Designing a minibinder for a Halobacillus RNA 2',3'-cyclic phosphodiesterase

The target is an RNA 2',3'-cyclic phosphodiesterase from Halobacillus, possibly one domain of the protein, with this sequence: MTSHYFIGIPLSNELKFKMEEWQAVLSKHMDYKVWTHPEDFHITLKFLGASSLEEVEEWVKQLDAENWPSAFQVRIGPAGYFGDEKKPRVFFAEVSLNNPLMKMKEKVELTASLVGSPPDKRKYAPHVTLAKKHIAGVSPIFNKENIMIDSYIMTINKFHLYKIYPQREAKYECISEIRLRGGMEDGSAH

The starting binder has 65 residues: MIKLEDKYGDIYYLFKDGDKSYVQYGDEKPLEADIKITEQGVEIQTAQEPEFLSFEQIARIVEVN

Predicted complex (target, then binder):
Amino acid sequence: MTSHYFIGIPLSNELKFKMEEWQAVLSKHMDYKVWTHPEDFHITLKFLGASSLEEVEEWVKQLDAENWPSAFQVRIGPAGYFGDEKKPRVFFAEVSLNNPLMKMKEKVELTASLVGSPPDKRKYAPHVTLAKKHIAGVSPIFNKENIMIDSYIMTINKFHLYKIYPQREAKYECISEIRLRGGMEDGSAH
Amino acid sequence: MIKLEDKYGDIYYLFKDGDKSYVQYGDEKPLEADIKITEQGVEIQTAQEPEFLSFEQIARIVEVN
């Protein structure tokens, strides 16, 4: 029997709280079929899909063996969307794509190749999904309301291999955590 | 071209153009996608948001010319 998996970056508790506050504001404007559970907030690095236990064990082995960059910071926010501006299909917080995040994404793709998964060559657009599958209401972005326009700095110092339980409210279980080295390295200084 | 409708009325068009597969959400611009049919449903991965539609969630599947 196979389950679905992905590799992602958990939000800090502070940012989980901030994103939950954004969901509360957003829910006064729009309704969605799926609201991300606060415990499930994340930045996706790579969707792995259906995987056997043996494939998952190989992923963990290869992720642990890789030389990851040191911890780094990203900006989360302002709000963004995919789909129709008035009635967005997906509503999210933007995530800055800086050089360390790009390198981390590239290493995740290289690791996937080592375990037999083809690399994803589409452009990476990191984000934190707040809600998806629009039901009702009109976006505050379309109405040019000045809400959810702030940005927050978050330190990325770890990432997870997640198992998906689609029948739960909080759907994602961390089955492996990979910690980045602390502090700055000579490479990260330039 | 395959048209999927889920239980909530959302429409997905799945099609190929050359070596590439695409998903179109309703009348939005098509997105390049990796599409995999599994025993439990349809996996759709794009540059945006990955999607999994279980067969329990799918109300209708129709081939469209």

The target's site includes His4, Phe47, Phe82, Arg89, Val90, His127, Thr129 and Lys132 on strands, and Lys33, Arg122, Lys133 and Pro166 in loops. Every structure and binding outcome here is computed, and nothing has been measured. Each trial edits the working design, the best binder so far, and is compared with it.

What does p.Glu43Ala do? Binder Glu43, on strand 5, rests against target His4 and hydrogen-bonds to it and to the target's Ala50 backbone.

Prediction: The variant ranks worse and is dropped. Ala43 makes no lasting contact, probably because a methyl group has neither the reach nor the hydrogen-bonding ability of glutamate.

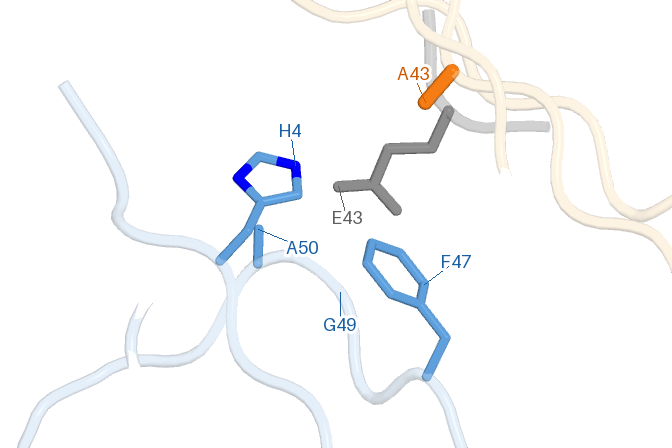
The p.Glu43Ala edit by His4, Phe47, Gly49 and Ala50, with the old side chain gray, the new one orange and target residues blue. Here and below, any dashes link polar atoms that lie close in one sampled model; the text goes by what most predictions agree on, which may be fewer bonds.

How does p.Ser54Pro fare? Binder Ser54, on strand 6, has no regular partner on the target.

Prediction: It is predicted to bind better and becomes the working design. Pro54 lies against target Pro166, while binder Tyr8 and Asp10 gain contact with target Lys133. Proline plausibly offers a small nonpolar surface and stiffens the backbone.

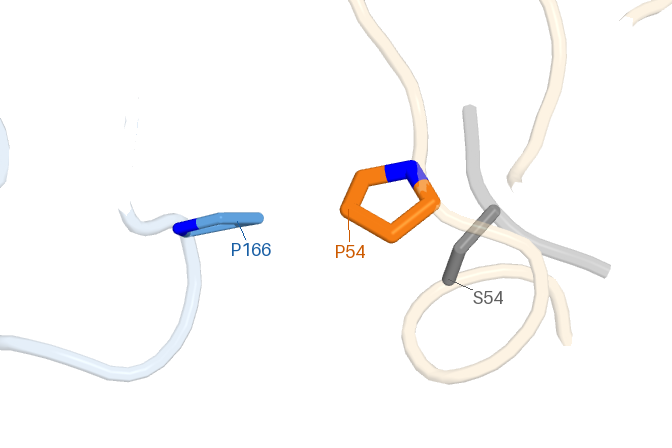
The p.Ser54Pro edit beside target Pro166.

What follows from p.Leu31Ile/p.Glu43Met/p.Leu53Lys? The binder's Leu31 and Leu53 graze target Arg89 and Lys133 respectively. Its Glu43 keeps its hydrogen bonds and also contacts target Phe47 and Gly49.

Prediction: Predicted binding is far weaker, so the edits are discarded. Ile31 loses touch, Met43 meets target His4 and Phe47 without hydrogen bonds, and Lys53 puts positive charge near target Lys133, which loses its salt bridge to binder Asp6. Lost bonds and repulsion may both contribute.

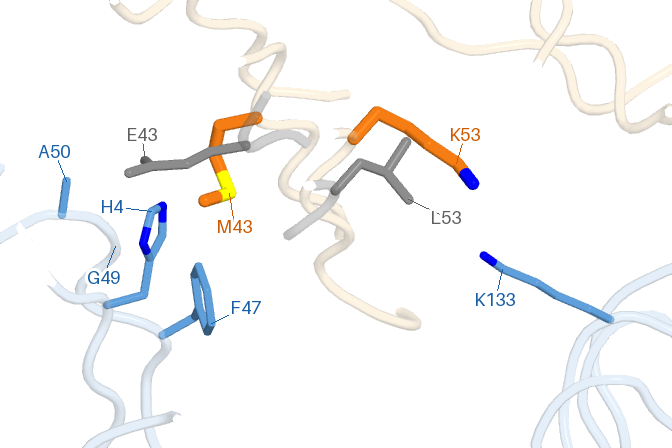
The p.Glu43Met/p.Leu53Lys edits with target His4, Phe47, Ala50 and Lys133.

What about p.Asp10Tyr/p.Glu32Trp/p.Pro50Phe? Binder Asp10 forms a salt bridge with target Lys33 and touches Lys133. Binder Glu32 skims target Arg122, and binder Pro50 sits against target Phe47.

Prediction: The variant ranks about the same and is not kept. Tyr10 hydrogen-bonds to the target backbone at Lys133 and His134, Trp32 leans on target Lys121 and Arg122, and Phe50 reaches target His4 too. Losing the Lys33 salt bridge and contacts from binder Tyr8 may offset these gains.

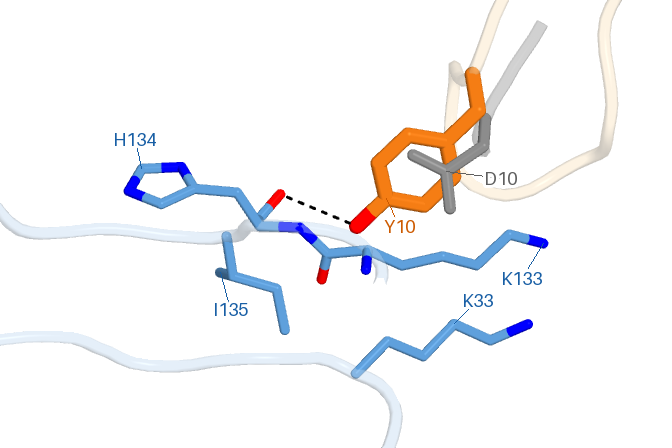
The p.Asp10Tyr edit with target Lys33, Lys133 and His134.

What is the effect of p.Gln48Glu? Binder Gln48, in a loop, lies against target Phe82 and hydrogen-bonds to target Arg89.

Prediction: Predicted binding is essentially unchanged, as is the working design. Glu48 forms a salt bridge with Arg89, but neighboring binder Glu49 loses its own with target Lys132, perhaps cancelling the benefit.

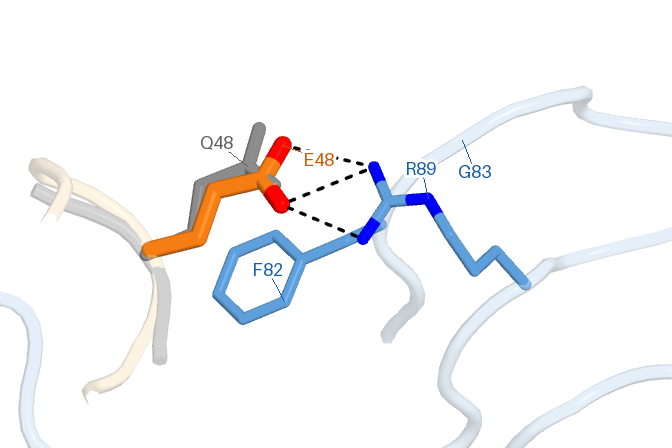
The p.Gln48Glu edit with target Phe82 and Arg89.

How does p.Tyr12Phe/p.Glu32Asp/p.Pro50Glu compare? Binder Tyr12 hydrogen-bonds to target Lys133, while binder Glu32 brushes target Arg122 and binder Pro50 contacts target Phe47.

Prediction: It ranks far worse and is set aside. Phe12 lacks the hydroxyl for that bond, Asp32 stays marginal, and Glu50 still meets Phe47. Binder Glu49 loses its hydrogen bonds to target His127 and Thr129. Replacing proline may loosen the adjoining loop, though no edit is isolated here.

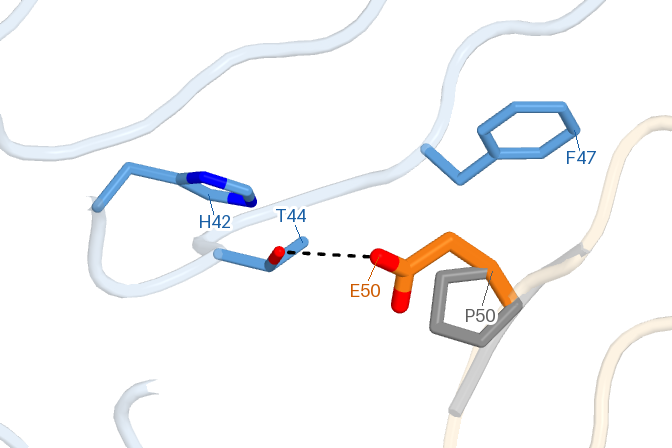
The p.Pro50Glu edit with target His42, Thr44 and Phe47.

What does p.Gln57Asp bring? Binder Gln57, in a loop, only grazes target Pro166.

Prediction: The design ranks about level, and the edit is left behind. Asp57 grazes target Gln167 instead, suggesting a position too peripheral to matter much.

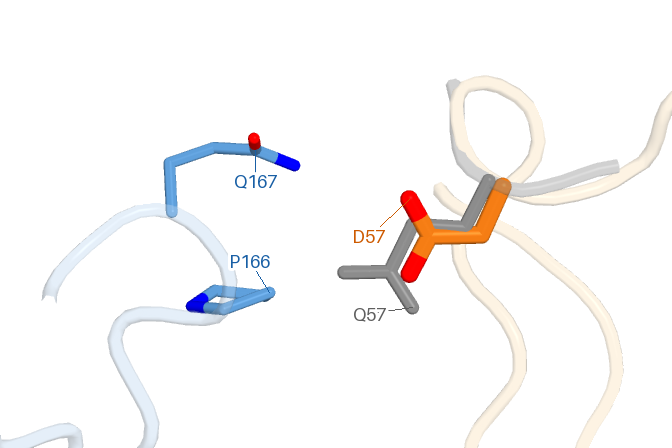
The p.Gln57Asp edit near target Pro166 and Gln167.

What happens with p.Asp6Asn? Binder Asp6, on strand 1, forms a salt bridge with target Lys133.

Prediction: The edit is predicted to diminish binding and is rejected. Asn6 finds no stable partner, and binder Tyr8 and Asp10 also slip from Lys133. Since asparagine is similar in size, the missing charge is the likely cause.

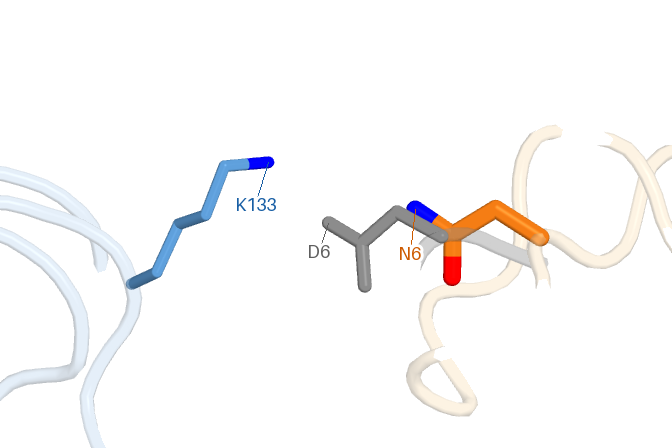
The p.Asp6Asn edit beside target Lys133.

And p.Phe52Thr? Binder Phe52, on strand 6, rests against target His4.

Prediction: Predicted binding is weaker, so Phe52 stays. Thr52 hardly reaches target His4 or Phe47, and binder Tyr8 and Asp10 lose contacts. A small polar side chain probably cannot cover these rings as phenylalanine does.

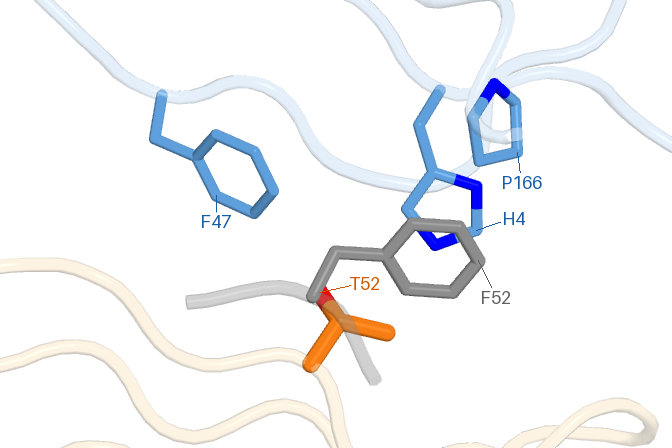
The p.Phe52Thr edit with target His4, Phe47 and Pro166.

What comes of p.Ala33Tyr/p.Glu43Leu/p.Pro54Tyr? Binder Ala33 skims target Arg122, binder Glu43 bonds to target His4 and Ala50, and binder Pro54 meets target Pro166.

Prediction: The variant is predicted to bind far worse and is dropped. Tyr33 remains marginal, Tyr54 still meets Pro166, and Leu43 retains only target Phe47. The missing hydrogen bonds are a plausible cause, possibly compounded by losing proline's rigidity.

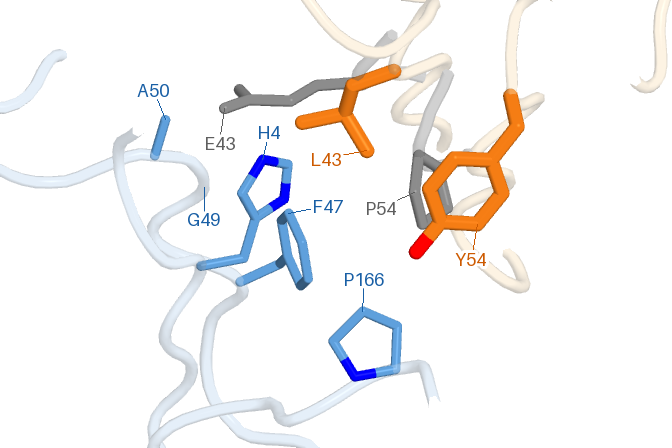
The p.Glu43Leu/p.Pro54Tyr edits with target His4, Phe47, Ala50 and Pro166.

How does p.Glu32Asp do alone? Binder Glu32, on strand 4, makes only glancing contact with target Arg122.

Prediction: It ranks about the same and is not adopted. Asp32 gains a salt bridge with Arg122, which perhaps adds little because binder Asp34 already supplies one. This points to the edits at binder positions 12 and 50 for the large loss when all were combined.

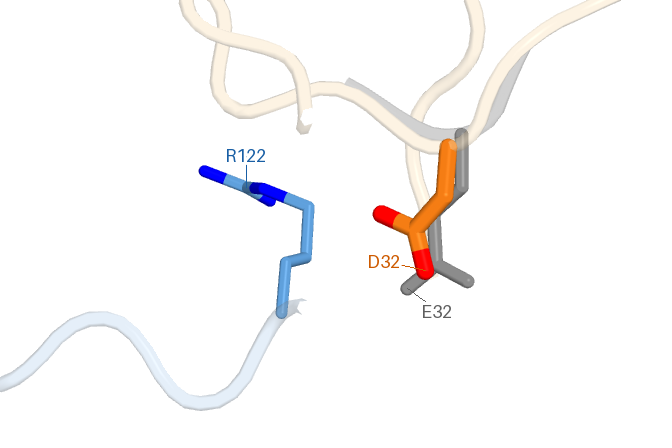
The p.Glu32Asp edit beside target Arg122.

What does the same substitution do at p.Glu28Asp? Binder Glu28, in a loop, touches target Gly83 and Arg89, forming a salt bridge with the latter.

Prediction: This version ranks worse, and Glu28 remains. Asp28 only brushes both residues. The charge is preserved, but a side chain one carbon shorter apparently cannot deliver it to Arg89.

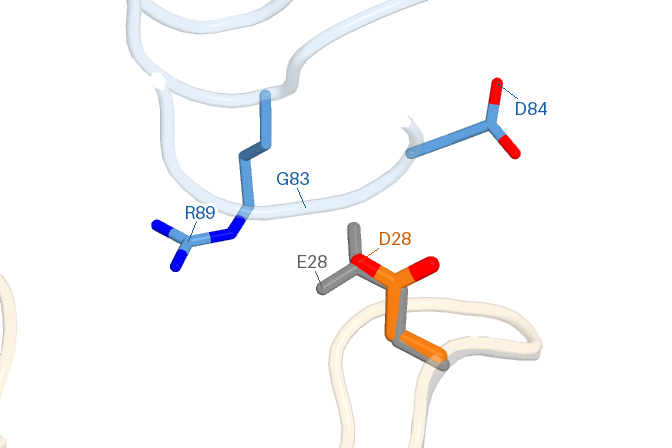
The p.Glu28Asp edit with target Gly83, Asp84 and Arg89.

Where does p.Leu53Glu lead? Binder Leu53, on strand 6, lightly touches target Lys133.

Prediction: It is predicted to bind worse and is discarded. Glu53 forms a salt bridge with Lys133, but binder Asp10 and Tyr12 lose their hold on that lysine. The new acid may compete with existing partners, or leucine may support the binder's fold better than a charged residue.

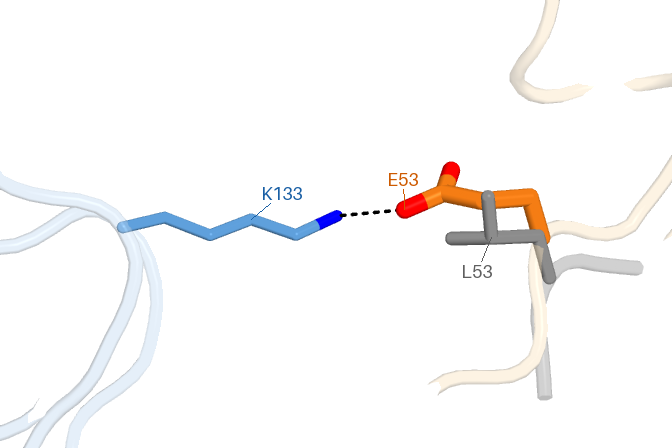
The p.Leu53Glu edit beside target Lys133.

What about p.Asp10Asn/p.Asp34Pro/p.Glu49Met? The binder's Asp10, Asp34 and Glu49 form salt bridges with target Lys33, Arg122 and Lys132 respectively. Glu49 also hydrogen-bonds to target His127 and Thr129.

Prediction: Predicted binding is far weaker, and none is carried forward. Asn10 and Pro34 keep only faint contacts, while Met49 settles against target Val90 and His127. All these salt bridges vanish, and proline may distort strand 4, but the individual costs cannot be separated.

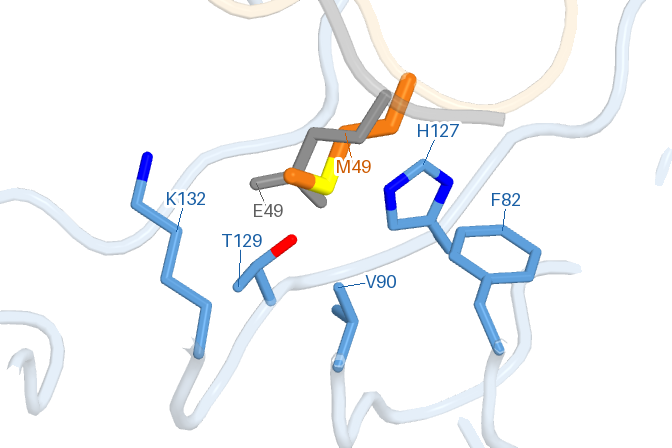
The p.Glu49Met edit with target Phe82, Val90, His127, Thr129 and Lys132.

How does p.Glu32Gln/p.Glu43Lys/p.Glu51Met fare? Binder Glu32 skims target Arg122, binder Glu43 bonds to target His4 and Ala50, and binder Glu51 forms a salt bridge with target Lys133.

Prediction: It ranks far worse and is rejected. Gln32 stays marginal, Lys43 keeps just a hydrogen bond to His4, and Met51 loses contact. Stripping negative charge probably suits this lysine- and arginine-rich site poorly.

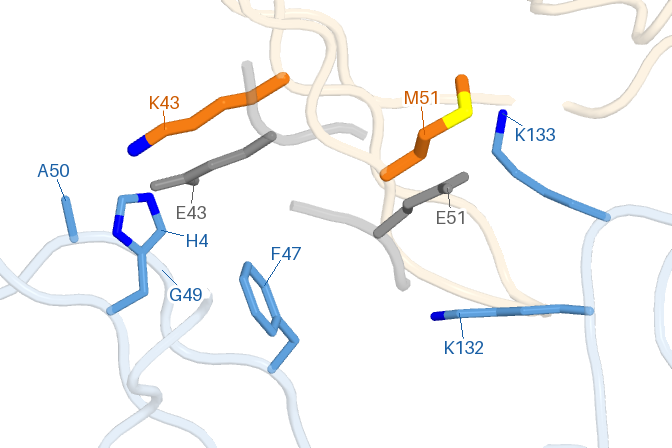
The p.Glu43Lys/p.Glu51Met edits with target His4, Phe47, Ala50 and Lys133.

What results from p.Ile2Leu/p.Glu43Leu/p.Gln48Lys? Binder Ile2 has no persistent target contact. Binder Glu43 bonds to target His4 and Ala50, and binder Gln48 meets target Phe82 and Arg89.

Prediction: The variant is predicted to bind far worse and is dropped. Its placement is too uncertain to read contacts from. Leucine cannot make Glu43's hydrogen bonds, and Lys48 might be repelled by Arg89.

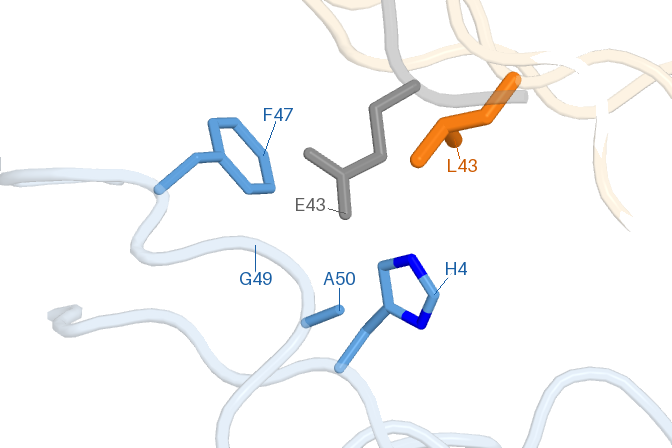
The p.Glu43Leu edit with target His4, Phe47, Gly49 and Ala50.

What does p.Gln48Glu/p.Glu49Met/p.Val64Ile do? Binder Gln48 meets target Phe82 and Arg89, and binder Glu49 bonds to target His127, Thr129 and Lys132. Binder Val64 has no regular target partner.

Prediction: The combination is predicted to boost binding and becomes the working design. Glu48 forms a salt bridge with Arg89, Met49 lies against target Phe82 and Val90, and Ile64 still makes no lasting contact. Binder Gln45 gains a hydrogen bond to target Arg122. Glu48 alone made little difference and Met49 appeared in a losing combination, so they may cooperate, one supplying the loop's charge and the other nonpolar contact. A contribution from Ile64 cannot be excluded.

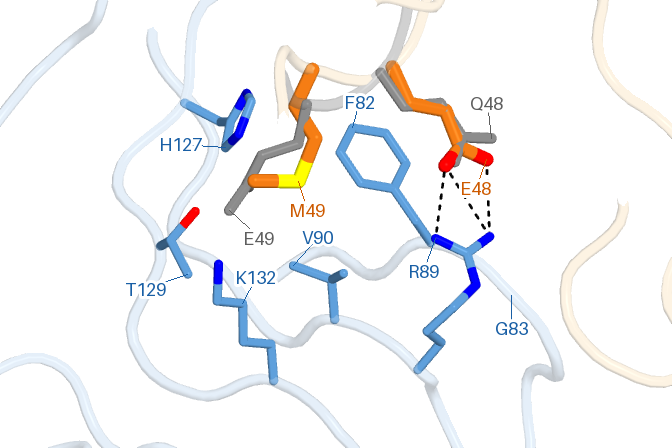
The p.Gln48Glu/p.Glu49Met edits with target Phe82, Arg89, Val90, His127 and Lys132.

What is the effect of p.Glu43Ile/p.Glu48Lys/p.Glu56Ala? Binder Glu43 bonds to target His4 and Ala50, binder Glu48 pairs with target Arg89 beside Phe82, and binder Glu56 grazes target Gln167.

Prediction: It ranks far worse, leaving the working design as it is. The model cannot place this variant reliably, so its contacts are unknown. Losing Glu43's hydrogen bonds and reversing the charge facing Arg89 are plausible causes.

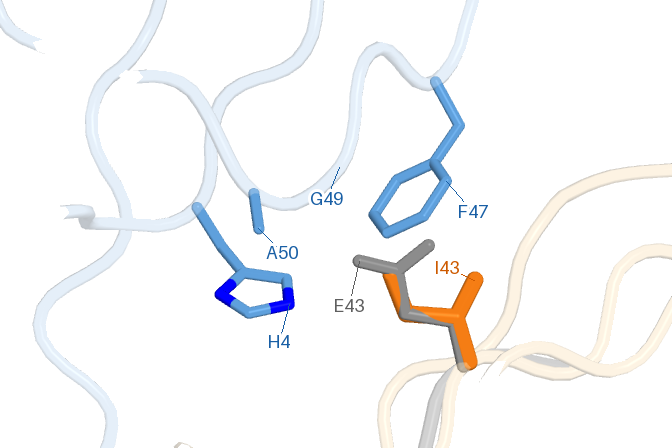
The p.Glu43Ile edit, laid onto the earlier design's pose, with target His4, Phe47, Gly49 and Ala50.

The best design overall carries p.Gln48Glu/p.Glu49Met/p.Ser54Pro/p.Val64Ile. It ranks far better than the start, and its interface is predicted with confidence. Its sequence is: MIKLEDKYGDIYYLFKDGDKSYVQYGDEKPLEADIKITEQGVEIQTAEMPEFLPFEQIARIVEIN

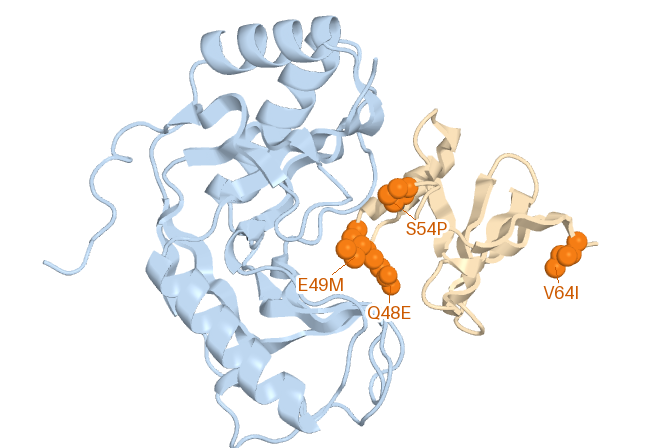
The whole final complex, with the target pale blue, the binder pale orange and side chains that differ from the start as orange spheres.

For this target, the predictions favor acidic side chains that reach its basic residues, alongside close nonpolar contact. On the binder, single edits support glutamate at 43 for target His4 and the Ala50 backbone, aspartate at 6 for target Lys133, and full-length glutamate at 28 for target Arg89. They also support phenylalanine at 52 against target His4 and Phe47, and proline at 54 against target Pro166.

Binder Glu48 and Met49 are favored in combination, facing target Arg89, Phe82 and Val90. Binder Asp10, Tyr12, Asp34, Pro50 and Glu51 also carry the interface, but were changed only in groups, so the case for each is less certain. Binder positions 32 and 57 appear tolerant.

The predictions argue against replacing binder Glu43, shrinking binder Phe52, or placing lysine near target Arg89 or Lys133. Nor do they reward every extra salt bridge: an added acid can duplicate or displace a partner that is already there.